The target is a DUF4974 domain-containing protein from Emticicia.

Target sequence: MSTHFNRNEEVLHALQKYKVAYTNIAVSEGQKDLTITLEKEADPSNLRQFISYLSALNLHFKSSFQSQTGLLNIIVY

Starting nanobody, numbered sequentially along the chain: QVQLQESGGGLVQPGGSLRLSCAASGDIRSFLLIGWYRQSPGKQRELVATINSRGFTYHVYSVKGRFTISRENAKNAWYLQMNSLKPEDTGVYYCHAMGRSSSDSWGQGTQVTVSS

Predicted structure:
């Protein structure tokens, strides 16, 4: 059977490879979006490397701020 | 759906240690991510530590160096060794797993209380 988890597996691995600090990881029911909530203190250099990696894989992603906390979300869709 | 059950919570003095266990009803090698969250009174549930499918661990800053996540594939279990406990670590600890079908499984929680 086909599996669609290579994207999410790669993203989760890259978070730890590039040492991106995060406070939450969730998948959206039904849409399969992966949402990563970053720590306020996440190192910008590490984040840039992570984002470059996602771009090199031609992944679709966007950012938004969580309204209650001001923390940055990265949403992989 | 995989069922998760925590154990090992309790009351401990500051500076003490506890070891939490999460037992899964299925093969944990199939998960993309396994981990622990906690929720303190009046706060949102927050991540504590994870292990991804390639075996790499992550610990949030507030517990790094004091807590260690580990897993035991043969027993379908993972653990949180909590050392140098502080009153701020008090809360309900939940084990969590993310499956390859993008589904989340949660345990029901175990209370950890750090009080002198």
């Amino acid at each position: 059977m086909s599996t669609h988890f290579n994207r999410n597996e790669e993203v989760l691995h890259a978070l730890q490879k590039y040492k991106v600090a995060y406070t939450n990881i969730a998948v959206s029911e039904g849409q399969k979006d992966l949402t990563i909530t970053l720590e306020k203190e996440a190192d910008p250099s590490n984040l840039r490397q992570f984002i470059s990696y996602l771009s090199a894989l031609n992944l679709h992603f966007k950012s938004s701020f969580q309204s209650q906390t001001g923390l940055l979300n990265i949403i992989v869709y | 759906q995989v069922q998760l059950q925590e154990s090992g919570g309790g009351l401990v003095q500051p500076g003490g240690s506890l070891r939490l266990s999460c037992a899964a009803s299925g093969d944990i090698r199939s998960f993309l991510l396994i981990g622990w969250y906690r929720q303190s009174p009046g706060k949102q549930r927050e991540l504590v530590a994870t292990i991804n499918s390639r075996g790499f661990t992550y610990h949030v800053y507030s517990v790094k160096g004091r807590f260690t996540i580990s897993r035991e594939n043969a027993k379908n279990a993972w653990y949180l060794q909590m050392n140098s406990l502080k009153p701020e670590d008090t809360g309900v600890y939940y084990c969590h797993a993310m499956g390859r079908s993008s589904s989340d499984s949660w345990g029901q929680g175990t209370q950890v209380t750090v009080s002198s």

All structures and changes in binding described here are computed predictions, and none has been checked by experiment.

## Trial 1: positions 32 and 100

Changing L to K at position 32 and R to Y at position 100 is predicted to destabilize the complex greatly. In the starting design, L32 in CDR1 rests against target N8 and E9, while R100 in CDR3 forms a salt bridge with that same glutamate. The variant cannot be placed reliably, so its contacts are unknown. The starting design remains the reference, the best design so far, on which the next trial builds.

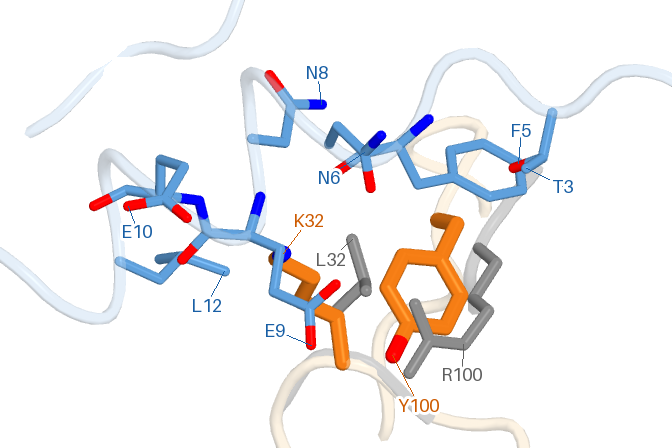
L to K at position 32 and R to Y at position 100, overlaid on the reference pose near target N8, E9 and L12, with old side chains gray, new ones orange and target residues blue. These views use one predicted model apiece and draw its polar contacts as dashes; the discussion ignores those that don't recur across predictions.

## Trial 2: positions 52 and 58

With N to T at position 52 and Y to K at position 58, both in CDR2, the nanobody is expected to be a far weaker binder. Its N52 only grazes the target, but Y58 lies against target Q16, A21 and Y22 and hydrogen-bonds to the Y22 backbone. Losing that ring may be the larger cost, though no dependable structure emerges to check this.

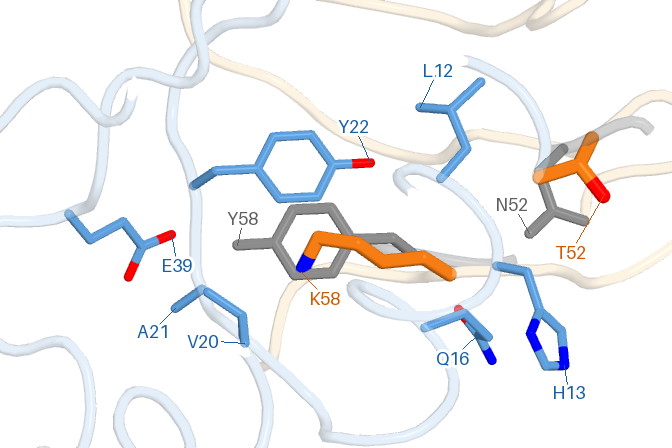
N to T at position 52 and Y to K at position 58, near target H13, Q16 and Y22.

## Trial 3: positions 32 and 104

Substituting L to I at position 32 and D to E at position 104 is predicted to boost binding. I32 keeps the contacts with target N8 and E9 and adds L12. In CDR3, the longer E104 settles against target V27, which aspartate hardly reaches. Either improvement in fit could be responsible, and both substitutions enter the reference.

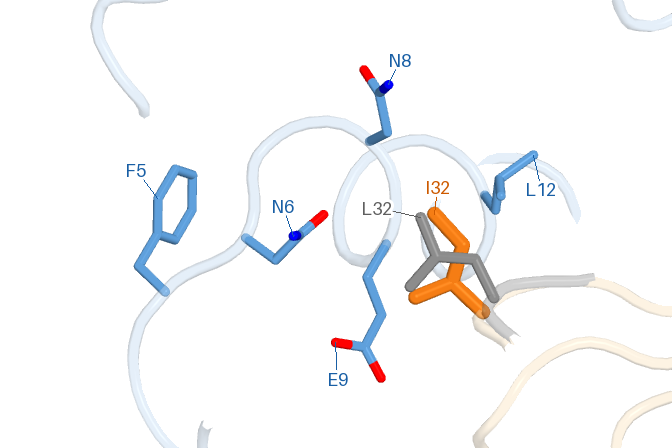
L to I at position 32, beside target N8, E9 and L12.

## Trial 4: position 58

By the model, Y to G at position 58 makes the nanobody much less likely to bind. Glycine gives up the contacts with target A21 and Y22 and merely brushes Q16, while binder E104 loses target V27. New contacts from binder N52 and F56 do not compensate, suggesting that this target loop needs a substantial side chain against it.

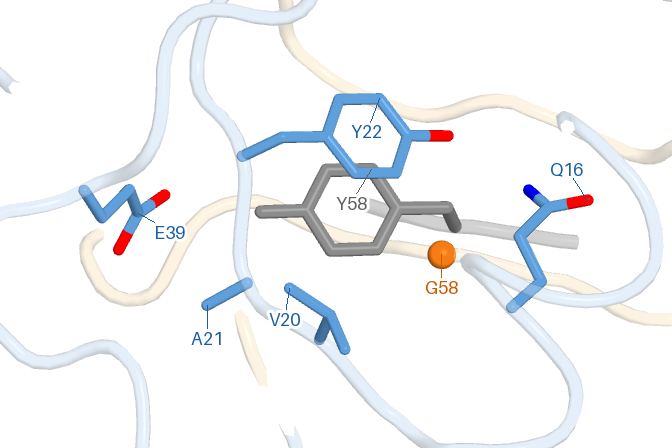
Y to G at position 58, beside target Q16, A21 and Y22.

## Trial 5: positions 54 and 58

Together, R to K at position 54 and Y to F at position 58 are predicted to diminish binding sharply. In the reference, R54 in CDR2 forms a salt bridge with target E10 and a hydrogen bond with H13. Lysine keeps the charge but lacks arginine's flat, branched tip, and phenylalanine lacks tyrosine's hydroxyl. With no trustworthy pose, neither substitution can be singled out.

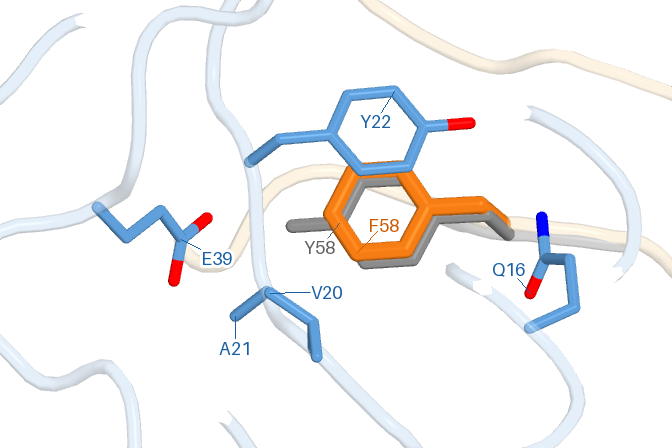
Y to F at position 58, near target A21 and Y22.

## Trial 6: positions 100 and 102

The variant with R to K at position 100 and S to R at position 102 is expected to be a much weaker binder. In the reference, R100 pairs with target E9, and S102 hydrogen-bonds to target N8 and touches V27. Arginine may be too bulky for the serine's place, but the variant's position is too uncertain to tell.

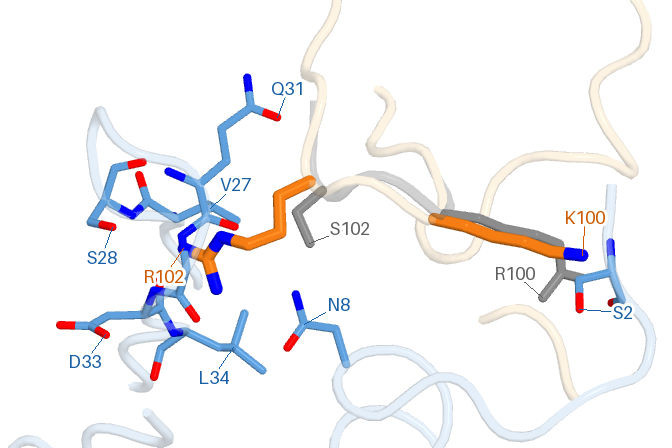
R to K at position 100 and S to R at position 102, overlaid on the reference pose near target N8, V27 and K32.

## Trial 7: positions 56 and 102

Changing F to L at position 56 and S to N at position 102 is predicted to stabilize the complex. L56 in CDR2 meets target Q16 as phenylalanine does. N102 retains target N8 and V27 and also reaches K32, hydrogen-bonding to its backbone. An amide suits an exposed loop backbone, although its contribution is not isolated here. Both substitutions are carried forward.

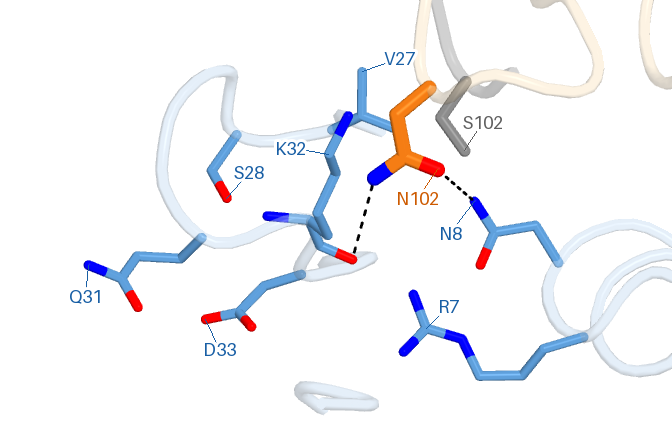
S to N at position 102, among target N8, V27 and K32.

## Trial 8: positions 54 and 58

With R to T at position 54 and Y to Q at position 58, the model finds the nanobody far less likely to bind and gives no reliable arrangement. Threonine probably cannot match arginine's reach to target H13, and glutamine offers no ring to lay against target A21 and Y22.

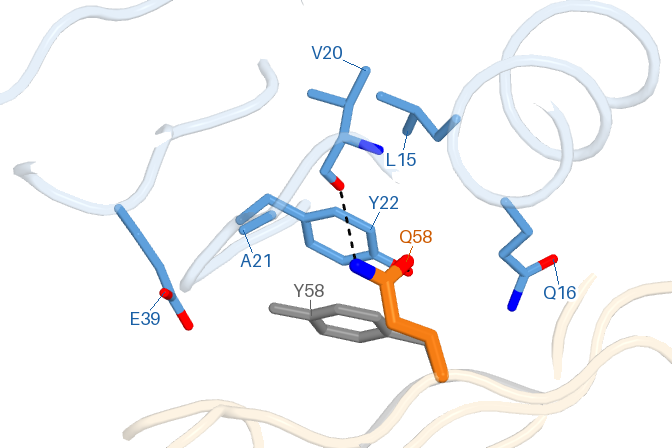
Y to Q at position 58, near target Q16, A21 and Y22.

## Trial 9: position 54

On its own, R to Y at position 54 is predicted to diminish binding. The tyrosine lies against target E9 and H13 and hydrogen-bonds to E10, but arginine's hydrogen bond to H13 disappears. A polar partner for that histidine may matter more than the added contacts. The reference keeps R54.

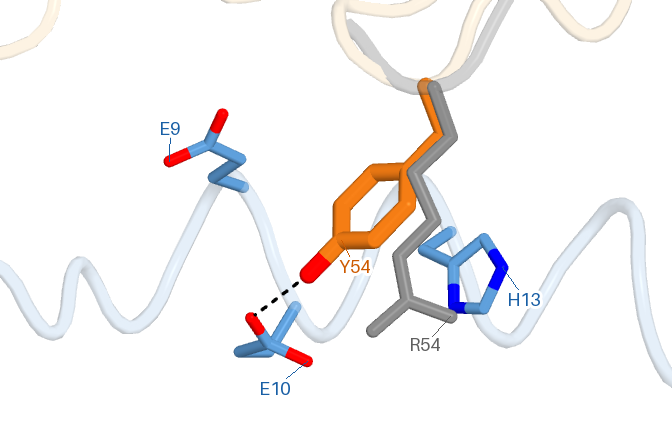
R to Y at position 54, beside target E9, E10 and H13.

## Trial 10: positions 52 and 54

Pairing N to Q at position 52 with R to N at position 54 is expected to give a far weaker binder. Q52 gains hydrogen bonds to the target backbone at L12 and H13. However, N54 scarcely reaches H13, and binder S53 no longer nestles against target E9. The cost plausibly comes from looser contact along this helix.

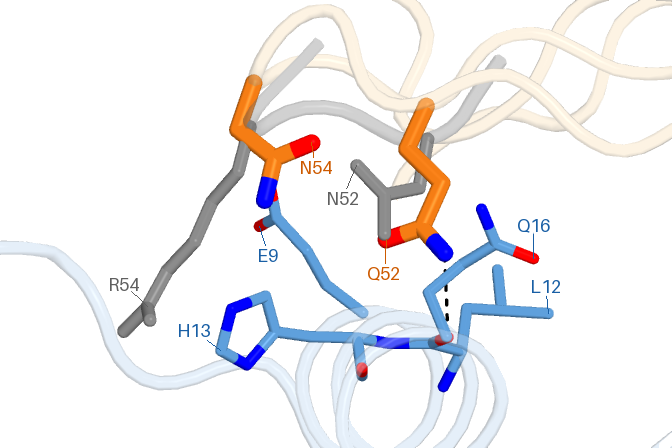
N to Q at position 52 and R to N at position 54, near target E9, L12 and H13.

## Trial 11: positions 50 and 52

Substituting T to V at position 50 and N to F at position 52 is predicted to destabilize the complex severely. Valine lacks the hydroxyl that T50, in CDR2, can offer for its hydrogen bond to target Y22. Phenylalanine may also crowd the target helix. Both ideas are inferences, since the variant finds no convincing placement.

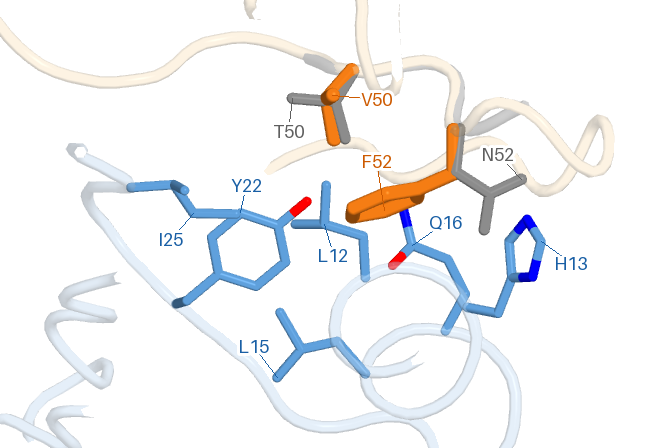
T to V at position 50 and N to F at position 52, overlaid on the reference pose near target H13, Q16 and Y22.

## Trial 12: positions 54 and 58

R to N at position 54 with Y to I at position 58 leaves the nanobody much less likely to bind, by the model. The new contacts cannot be determined. Asparagine may again fall short of target H13, and branched isoleucine may be a poor stand-in for a flat ring against target A21 and Y22.

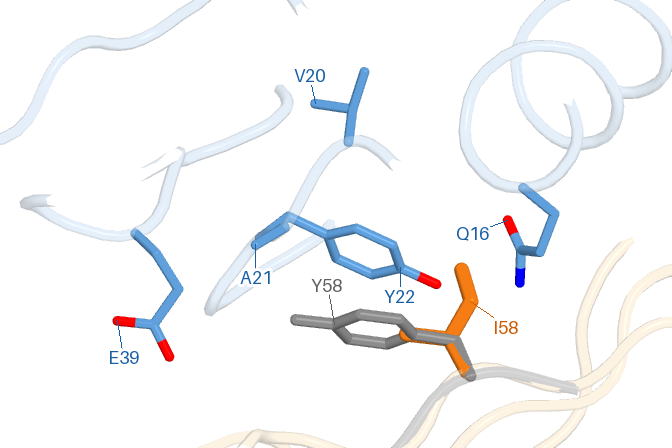
Y to I at position 58, overlaid on the reference pose near target A21 and Y22.

## Trial 13: positions 52 and 54

With N to D at position 52 and R to Y at position 54, the nanobody is expected to be a stronger binder. Where asparagine only skims the helix, D52 sits against target H13 and Q16 and hydrogen-bonds to H13. Y54 covers target E9, E10 and H13 and hydrogen-bonds to E10, while binder L56 gains contact with target H13 and K17.

This variant differs from that of trial 9 only by D52, so aspartate makes the difference when Y54 is present. It probably restores the hydrogen bond to H13 that leaves with arginine. A substitution that is unfavorable alone can thus belong to a favorable pair. Both join the reference.

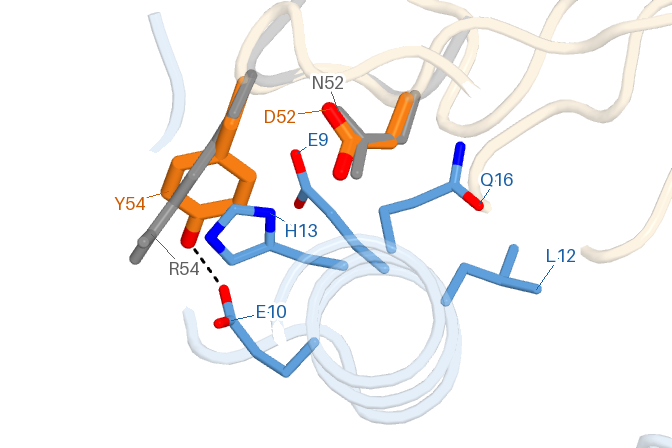
N to D at position 52 and R to Y at position 54, beside target E10, H13 and Q16.

## Trial 14: position 52

Changing D to K at position 52 is predicted to diminish binding drastically, and no credible pose results. Lysine is long and positive and cannot accept a hydrogen bond through its side chain, so it is unlikely to reproduce aspartate's pairing with target H13. D52 stays.

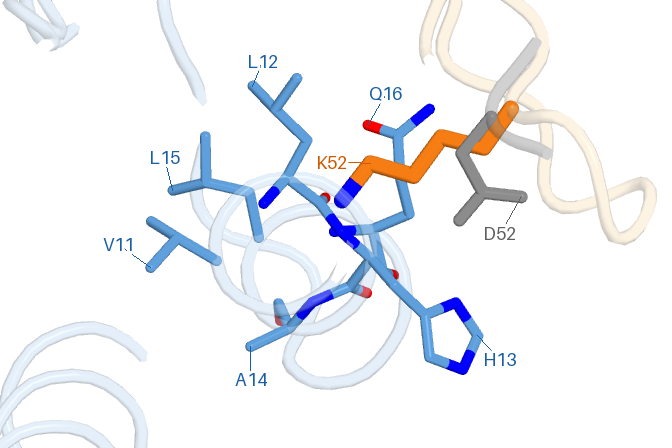
D to K at position 52, overlaid on the reference pose near target L12, H13 and Q16.

## Trial 15: position 98

In CDR3, M to I at position 98 is predicted to stabilize the complex. Methionine touches target V27, whereas isoleucine meets both I25 and V27, suggesting that its branched shape fits this hydrophobic patch better. Nearby, binder N102 gains a hydrogen bond to the backbone of target Q31, and binder S103 meets target E29. The reference takes up I98.

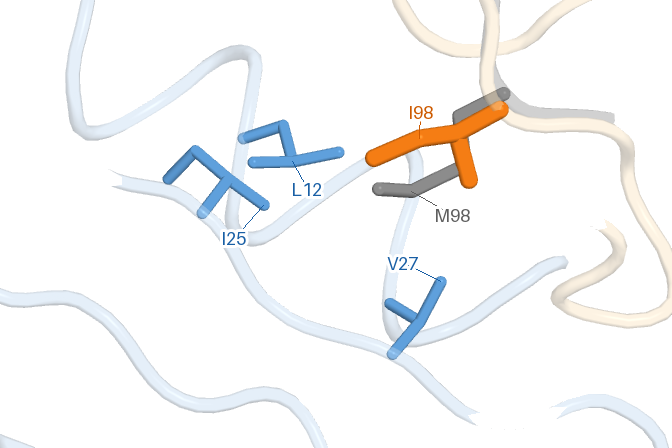
M to I at position 98, beside target L12, I25 and V27.

## Trial 16: positions 58 and 100

Y to F at position 58 with R to G at position 100 is predicted to leave binding about the same. F58 still lies against target A21 and Y22 but loses the hydrogen bond. G100 keeps a backbone hydrogen bond to target N6 but loses the salt bridge to E9. Unless the substitutions offset each other, neither lost interaction seems essential here. This points tentatively to K54 as the problem in trial 5, though the surrounding sequence differs. The reference is unchanged.

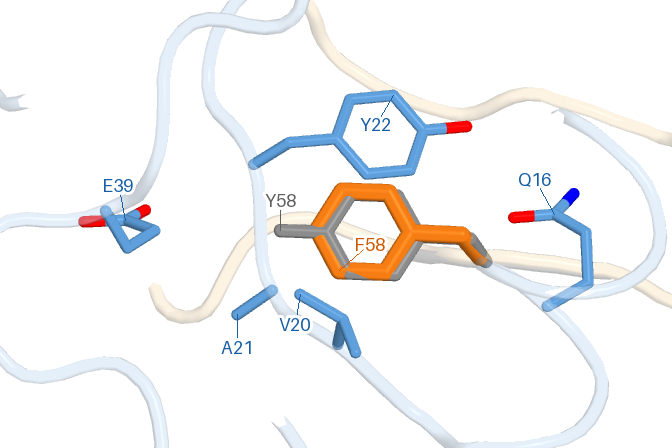
Y to F at position 58, beside target Q16, A21 and Y22.

## Trial 17: position 32

With I to E at position 32, a far weaker binder is expected. I32 rests against target N8, E9 and L12, while the variant has no well-defined placement. Glutamate would probably put a negative charge beside acidic E9 and nonpolar L12. Lysine here is also part of an unfavorable pair in trial 1, consistent with a preference for a hydrophobic side chain.

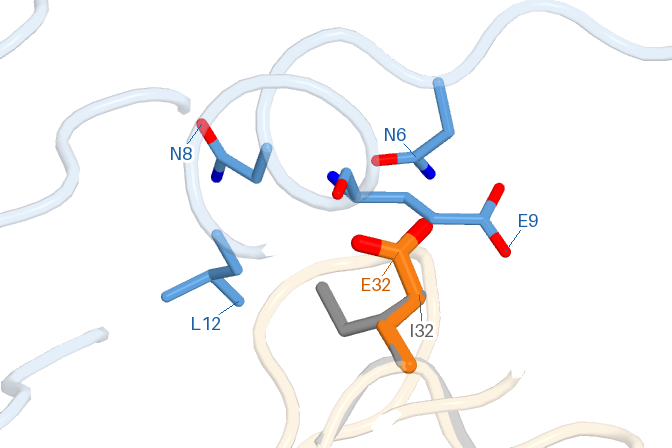
I to E at position 32, overlaid on the reference pose near target N8, E9 and L12.

## The final design and what the target wants

The best design is the reference established in trial 15, which is expected to be a far stronger binder than the start. It carries the new residues I32, D52, Y54, L56, I98, N102 and E104.

Final sequence: QVQLQESGGGLVQPGGSLRLSCAASGDIRSFILIGWYRQSPGKQRELVATIDSYGLTYHVYSVKGRFTISRENAKNAWYLQMNSLKPEDTGVYYCHAIGRSNSESWGQGTQVTVSS

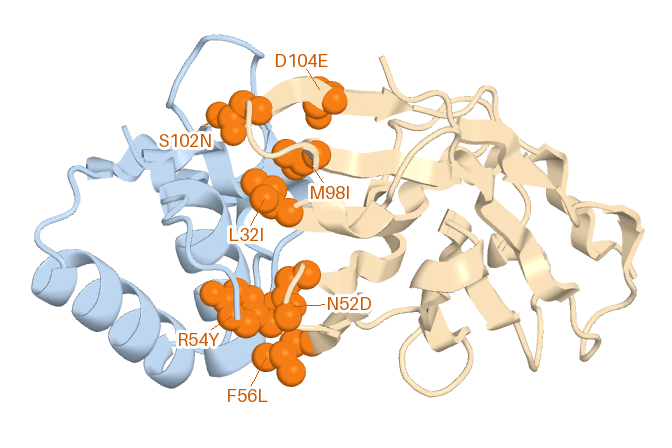
The whole final complex, with the target pale blue, the binder pale orange and side chains that differ from the start as orange spheres.

Along the target helix from N8 to K17, the predictions favor a hydrophobic residue at binder position 32 and a hydrogen-bond partner for target H13, best supplied by D52 alongside Y54. Against target A21 and Y22, they favor an aromatic ring at binder position 58, whose hydroxyl appears optional. Binder T50 and the framework residues Y37 and L47 keep contacts with target Y22 to N24, though their individual importance is untested.

In CDR3, the predictions favor branched, hydrophobic I98 against target I25 and V27. The amide of N102 and the longer reach of E104 also suit the adjoining target loop, but each is supported only as part of a pair.

The predictions argue against glutamate at binder position 32, lysine at 52, removing the ring at 58, and replacing R54 without giving target H13 another polar partner.